A review of minibinder variants against an AMIN domain-containing protein

The target is an AMIN domain-containing protein from Novosphingobium sp.

Target sequence: MIFTTALALSSMQVQASAPHADFADQVSGQYRGDVISDSRGSSRSDVLVNVVKAGPNIVKIDASYARIPARTFKLERILATIQNSGGQDLFLYDMNKSPASLTLTIDEVSWSGVRTGASTP

Starting binder sequence: MDRRTRRRQRRQWFEEIMRAIEDNLEEIKKAMELSEGDEEVREKLQKREKKLENIFFKMRDRIQRDDDD

Structure prediction before any mutation:
């Protein structure tokens, strides 16, 4: 591709306003929500997930529920969301919600919650 | 927690997750319509759409099995 379309330029307006933003800094923090495991699994309310910066645009998940494995996600922006760039897992952070919402699907475990505070080690 | 209460709560939690995915899918579909002629943008959005649809259908299937339980 040697040309950027006008639509791509319009979409890239966000690019100019975010060159210093590290998505890991933006999404890092504490989230409170609920977990649903596989079809035989337990559900659990009031599960904390800490999203911790692990590198440039990279975060690690640290949850209070043992069945949510610690995973590292490389982040990219998709419209008004910040999501993992590859793999079968889902990290979906929705910027249009207040408080910001986070949805995780990791292997057979799903979790959904809302931001409650910044993650401070 | 009895079986009926656990089942209702699980359904509510699945619906929350599916709604978050569905909202993003709707925005992706709108963006693809607006990006006609930009194949690179459309391919990226289509790839994301397929991933999210797959996750959504897996969630819906899990809810159906829970309802049958």
């Amino acid at each position: 591709m040697i040309f950027t379309t006008a639509l791509a330029l319009s979409s890239m307006q966000v690019q100019a306003s975010a060159p210093h933003a590290d998505f890991a800094d933006q999404v890092s923090g504490q989230y409170r929500g609920d977990v649903i495991s596989d079809s035989r699994g337990s559900s659990r309310s009031d599960v904390l997930v800490n999203v911790v910066k692990a590198g440039p645009n990279i975060v690690k998940i640290d949850a209070s529920y043992a069945r949510i494995p610690a995973r590292t996600f490389k982040l990219e922006r998709i419209l008004a969301t910040i999501q993992n760039s590859g793999g079968q897992d889902l990290f979906l952070y929705d910027m249009n919600k207040s408080p910001a919402s986070l949805t995780l699907t990791i292997d057979e475990v799903s979790w959904s919650g809302v931001r409650t505070g910044a993650s401070t080690p | 927690m009895d079986r009926r209460t656990r089942r209702r709560q699980r359904r509510q939690w699945f619906e929350e997750i599916m709604r978050a995915i569905e909202d993003n899918l709707e925005e992706i579909k709108k963006a693809m319509e607006l990006s006609e002629g930009d194949e690179e943008v459309r391919e990226k959005l289509q790839k994301r759409e397929k991933k999210l649809e797959n996750i959504f259908f897996k969630m819906r299937d899990r809810i159906q099995r829970d309802d049958d339980d």

All structures and binding outcomes described here are computed predictions, and none is a measurement.

Variant 1. Should the binder carry Q9M and M59H, its affinity is predicted to fall. Met59, in the binder's second helix, rests against target Ser110, and histidine keeps that contact while adding a hydrogen bond. Position 9, in the first helix, goes from no stable contact to grazing target Ser45. Elsewhere, binder Ile55 and Arg62 gain contacts, but Phe14 and Ile21 lose their packing against target Ile36 and Leu90, which may outweigh the additions.

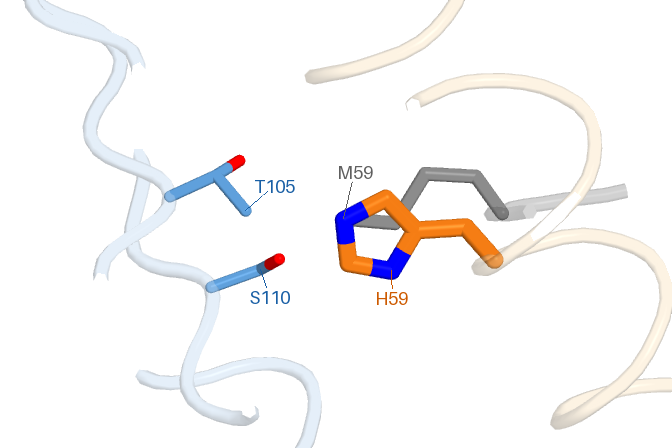
M59H beside target Thr105 and Ser110, with the old side chain gray, the new one orange and target residues blue. Dashes in these pictures mark polar contacts in a single prediction; the text follows the consensus of the predictions, so the two can differ.

Variant 2. With L34Q and D66P, the modelled association with the target seems to hold. Neither binder position, 34 in the first helix or 66 in the second, has a lasting contact before or after, which may explain why even proline is tolerated. Binder Arg62 loses its hydrogen bond to target Ser110 at no evident cost. Neither substitution is kept.

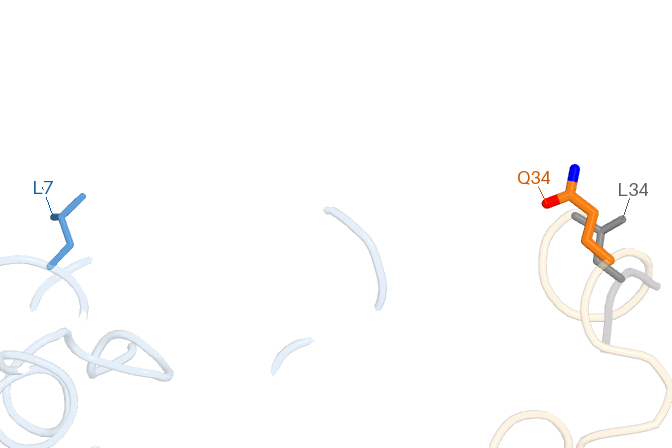
L34Q, shown with target Leu7.

Variant 3. The predicted effect of R10V and I17T on binding, judged against the starting design, is a reduction. In the first helix, binder Arg10 hydrogen-bonds to the backbone of target Gly41 and lies against Ser43, whereas valine only brushes target Ile36 and Ser43. Binder Ile17 covers the target's strand residues Thr103, Ser110 and Ser112; threonine instead meets Ile36 and hydrogen-bonds to Ser112. Shorter reach at one position or less nonpolar cover at the other could be responsible.

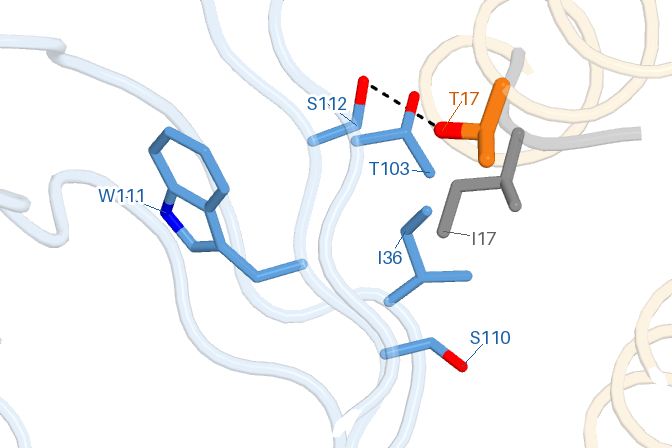
I17T among target Ile36, Thr103, Ser110, Trp111 and Ser112.

Variant 4. The computed binding call for A20S and R65A is a loss. Ala20, in the binder's first helix, lightly touches target Thr103, while serine hydrogen-bonds to target Asp94. Position 65 stays off the interface. Other hydrogen bonds come and go, and binder Ile21 parts from target Leu90. A hydroxyl must shed water to enter an interface, and its new bond may not repay that cost.

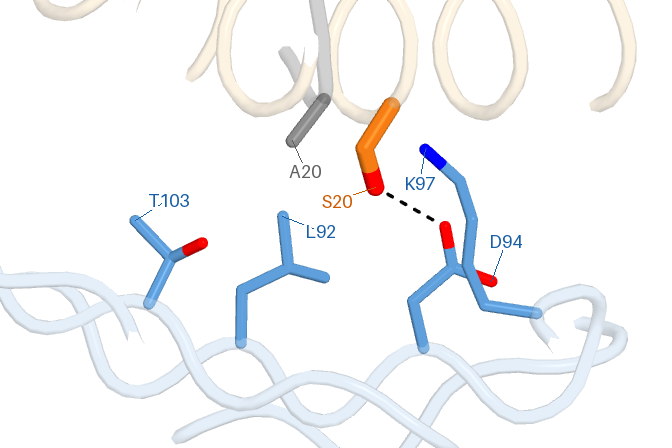
A20S with target Leu92, Asp94, Lys97 and Thr103.

Variant 5. For the I28S and D66L variant, the predicted strength of binding shrinks sharply. Beforehand, Ile28 in the binder's first helix only grazes target Leu79, and binder Asp66 has no regular partner. The variant cannot be placed reliably on the target, so its contacts offer no explanation. One possibility is that Ile28 supports the binder's own fold in a way that small, polar serine cannot.

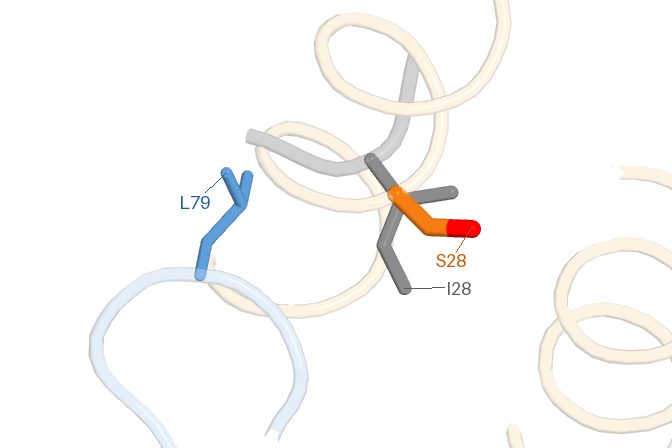
I28S, shown with target Leu79.

Variant 6. Should the binder carry R10I and I17T, its affinity is expected to drop. Isoleucine at position 10 preserves packing against target Ser43 but cannot hydrogen-bond to the Gly41 backbone. Binder Thr17 again bonds to target Ser112 while giving up Thr103 and Ser110, and binder Trp13 and Ile21 lose contact with target Ile36 and Leu90. This second decline casts suspicion on I17T, although both variants containing it also remove binder Arg10.

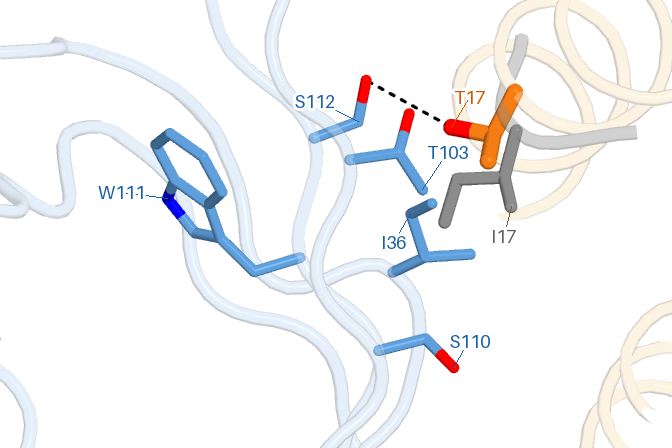
I17T with target Ile36, Thr103, Ser110, Trp111 and Ser112.

Variant 7. With I28P and E36Q, the modelled association seems to deteriorate severely. Proline loses the light touch of binder Ile28 on target Leu79, and position 36, in a binder loop, remains out of contact. The binder shifts on the target, and its Trp13 comes away from target Asp34. Proline lacks the backbone hydrogen that a helix relies on, so distortion of the first helix is plausible, as is the loss of support from isoleucine.

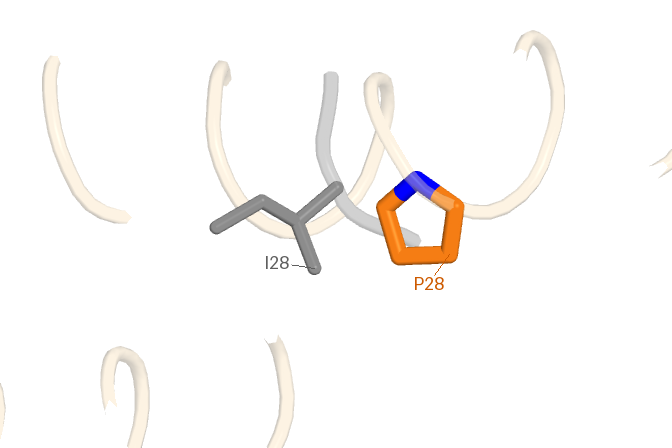
I28P, with the old binder laid onto the new pose and no target residue near enough to draw.

Variant 8. The predicted effect of E16K and K47R on binding, still judged against the starting design, is an improvement. Glu16, in the binder's first helix, holds a negative charge close to target Asp34, and lysine turns that repulsion into a salt bridge. Position 47 in the second helix has no stable contact with either side chain, so the charge reversal is the likelier cause, though it is not tested alone. Binder Arg10 loses its bond to target Gly41. Both substitutions are carried forward in the best design so far.

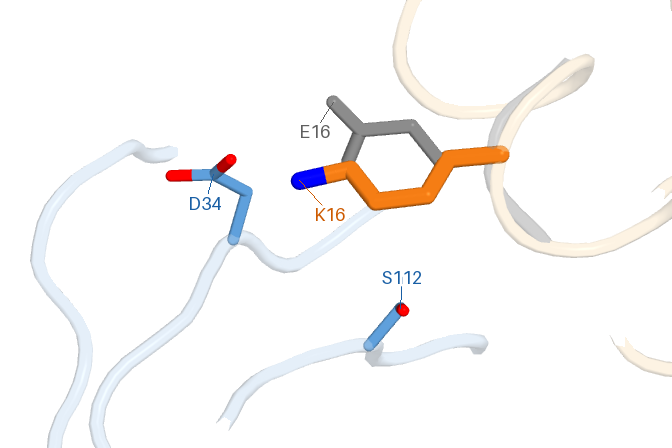
E16K with target Asp34 and Ser112.

Variant 9. The computed binding call for R48Q and M59H is a large loss. Arg48, in the binder's second helix, forms a salt bridge with target Glu76, lies along Ile78 and Gln83, and hydrogen-bonds to Gln83 and the Asn84 backbone. Shorter, uncharged glutamine retains only the Gln83 contacts. At position 59, histidine trades methionine's packing, now against target Thr105, for a hydrogen bond to Ser110. Dismantling the arginine network probably accounts for much of the decline.

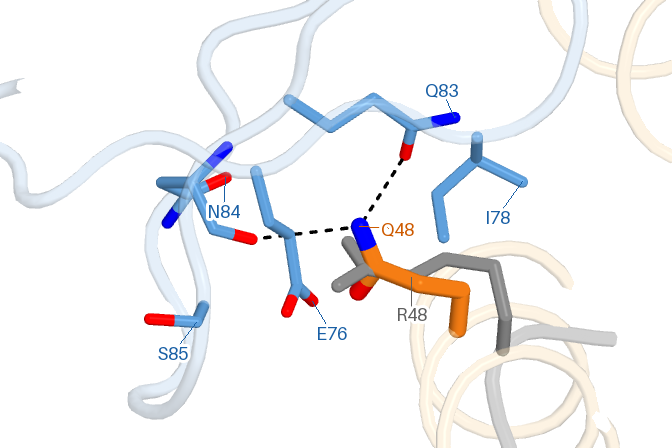
R48Q among target Glu76, Ile78, Gln83, Asn84 and Ser85.

Variant 10. For the Q9M and R48Q variant, the predicted strength of binding shrinks. Position 9 has no lasting contact in either form. Binder Gln48 keeps target Ile78 as well as Gln83 this time, but again lacks the links to Glu76 and Asn84, and binder Lys51 loses its bond to target Gly87. The decline is milder than in variant 9, perhaps because the Ile78 contact survives or because binder Met59 remains.

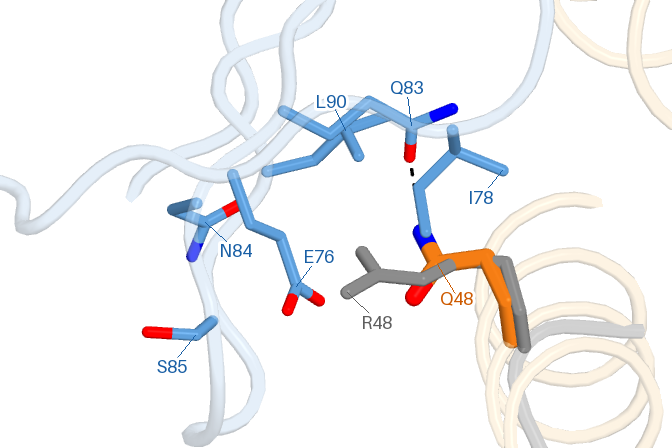
R48Q with target Glu76, Ile78, Gln83, Asn84 and Leu90.

Variant 11. Should the binder carry F14V and I55K, its affinity is predicted to fall steeply. Valine in the first helix still meets target Ile36, though it offers less surface than phenylalanine. Lysine in the second helix stays against target Leu90, as isoleucine does, and adds a hydrogen bond to the Gln88 backbone. Binder Arg10 and Lys51 lose bonds to target Ser43 and Asn84. A charge beside a leucine, one turn from another lysine, may be poorly accommodated.

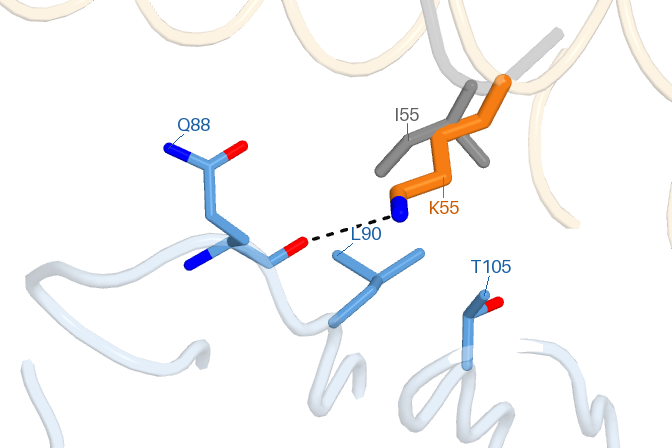
I55K beside target Gln88, Leu90 and Thr105.

Variant 12. With F14M and E27F, both in the first helix, the modelled association seems to weaken. Methionine takes over phenylalanine's contact with target Ile36. Binder Phe27 only skims target Leu79, as glutamate does, and also Asn96, so its ring probably stays largely exposed. Binder Arg10 exchanges its bond to target Ser43 for packing against Gly41. These small changes do not clearly explain the result.

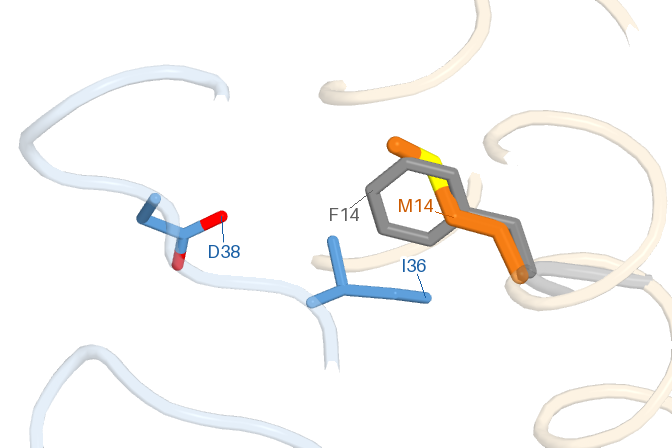
F14M with target Ile36 and Asp38.

Variant 13. The predicted effect of K51N and I55T on binding, judged against the best design so far, is a large reduction. From the second helix, binder Lys51 hydrogen-bonds to target Asn84 and the backbone of loop residues Gly87 and Asp89, while asparagine scarcely reaches Gly87. Threonine at position 55 contacts target Thr105 in place of Leu90. The loop appears to suit a long hydrogen-bond donor and Leu90 a nonpolar partner, and contacts gained elsewhere do not compensate.

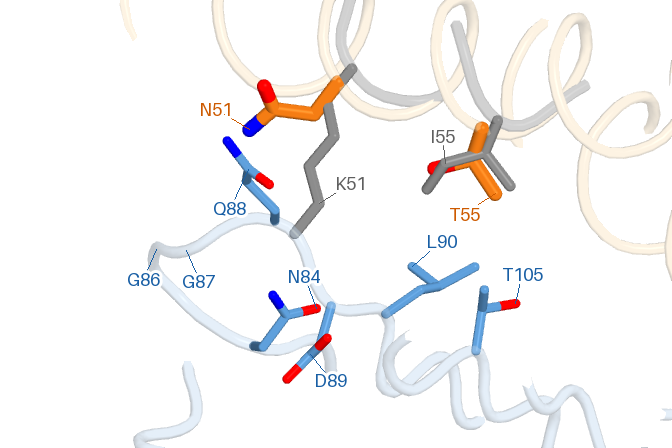
K51N and I55T with target Asn84, Gly87, Asp89, Leu90 and Thr105.

Variant 14. The computed binding call for L52N and R62I, both in the second helix, is a heavy loss. Binder Leu52 sits against target Leu90, whereas asparagine makes only glancing contact there and with Gln83. Binder Arg62 has a salt bridge to target Asp38 and a hydrogen bond to Ser110; isoleucine merely rests against Asp38. Each looks like a mismatch, setting a polar group by a nonpolar one or a hydrocarbon by a charge.

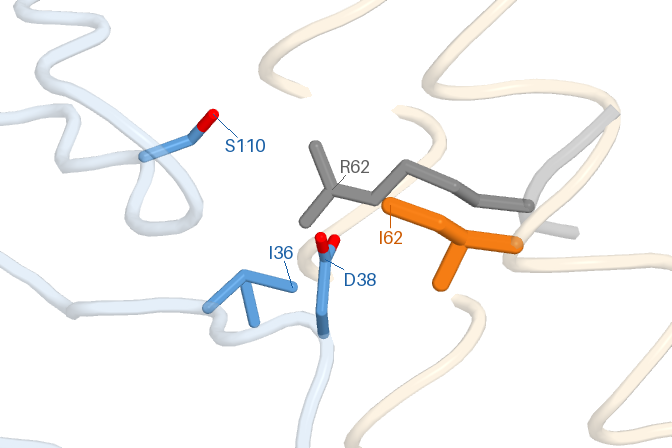
R62I with target Ile36, Asp38 and Ser110.

Variant 15. For the K44S and R62N variant, the predicted strength of binding shrinks greatly. Lys44, in the binder's second helix, pairs with target Glu76 and leans on Ile78, and serine keeps neither contact. Asparagine at position 62 hardly reaches target Asp38 and drops the bond to Ser110. Salt bridges disappear toward both ends of the helix, suggesting that these acidic sites need long, positively charged partners.

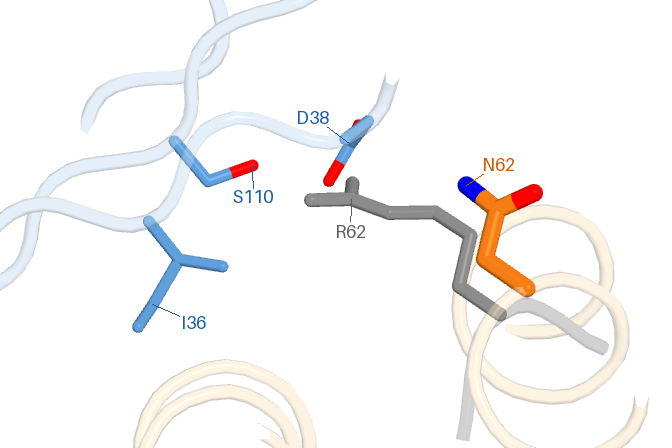
R62N with target Ile36, Asp38 and Ser110.

Variant 16. Should the binder carry K51H and L52Q, its affinity is expected to fall sharply. The substitutions remove the lysine that bonds to target Asn84, Gly87 and Asp89, along with the leucine that covers target Leu90. No dependable bound arrangement emerges, so the new contacts are unknown. Together with variants 13 and 14, this suggests that the middle of the second helix anchors the binder.

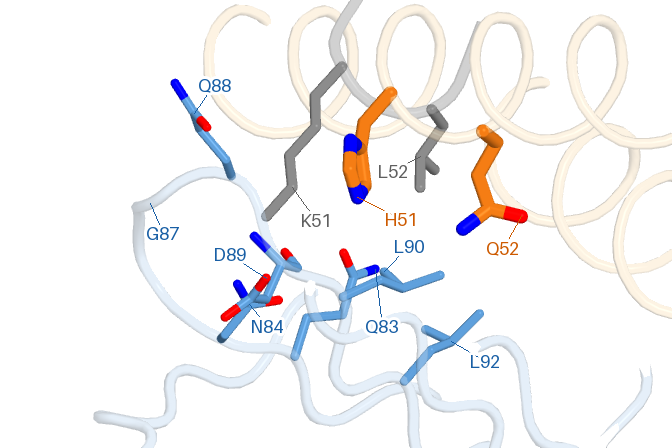
K51H and L52Q with target Gln83, Asn84, Gly87, Asp89 and Leu90.

Variant 17. With W13I and A20I, both in the first helix, the modelled association seems to improve. Binder Trp13 hydrogen-bonds to target Asp34 and spreads over Asp34, Ile36, Ser43, Arg44 and Ser45; isoleucine keeps only the packing against Asp34 and Ile36. At position 20, isoleucine adds target Ser112 to alanine's light contacts with Leu92 and Thr103. Binder Asn24 settles against target Leu92, while binder Arg10 loses its bond to target Ser43. The helix may sit better with its bulk redistributed, but the contacts do not establish this or single out either substitution. Both are kept.

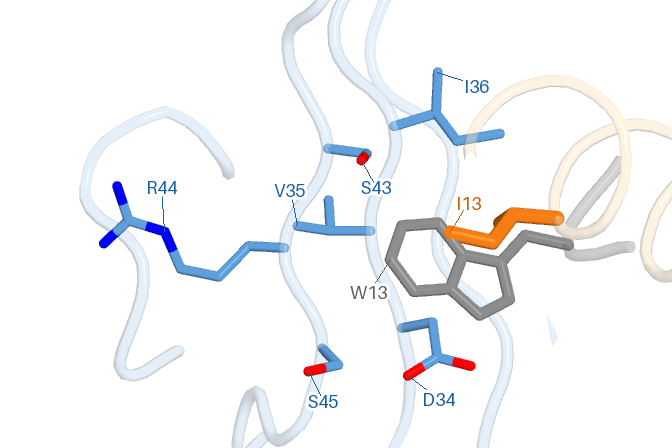
W13I among target Asp34, Ile36, Ser43, Arg44 and Ser45.

The best design overall is variant 17, which carries W13I, E16K, A20I and K47R. It is predicted to bind far better than the starting design, and its interface is modelled with confidence.

Final binder sequence: MDRRTRRRQRRQIFEKIMRIIEDNLEEIKKAMELSEGDEEVREKLQRREKKLENIFFKMRDRIQRDDDD

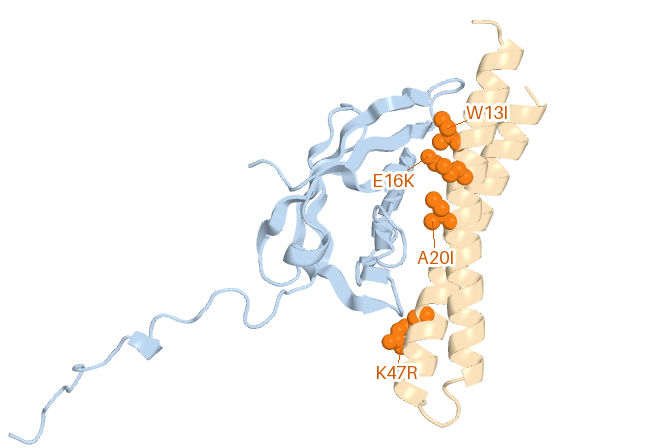
The whole final complex, with the target pale blue, the binder pale orange and side chains that differ from the start as orange spheres.

The predictions favor a binder that lays nonpolar side chains across the target's strands. Binder Ile21, Leu52 and Ile55 gather on target Leu90, binder Ile13 and Phe14 cover target Ile36, and binder Ile17 lies over target Ser110 to Ser112. Binder Ile28, Ala31 and Leu45 meet the patch formed by target Ile78 and Leu79. Isoleucines at binder positions 13 and 20 are favored as a pair.

Around that core, the predictions favor long, positively charged side chains: binder Lys16 for target Asp34, binder Lys44 and Arg48 for target Glu76, and binder Arg62 for target Asp38. Binder Arg10 and Lys51 donate hydrogen bonds to the target's backbone, and binder Asn24 bonds to target Gln83. Charge matching is local, since binder Asp69 pairs with target Arg40.

They disfavor an acid facing target Asp34, shorter neutral replacements for the basic residues, polar side chains at binder positions 17, 20, 52 and 55, and serine or proline at 28. Variants that replace binder Phe14 or put histidine at 59 also fare worse, and a new hydrogen bond is no assurance of better predicted binding when packing is lost with it. Because every variant changes two residues, each preference at a single position remains an inference.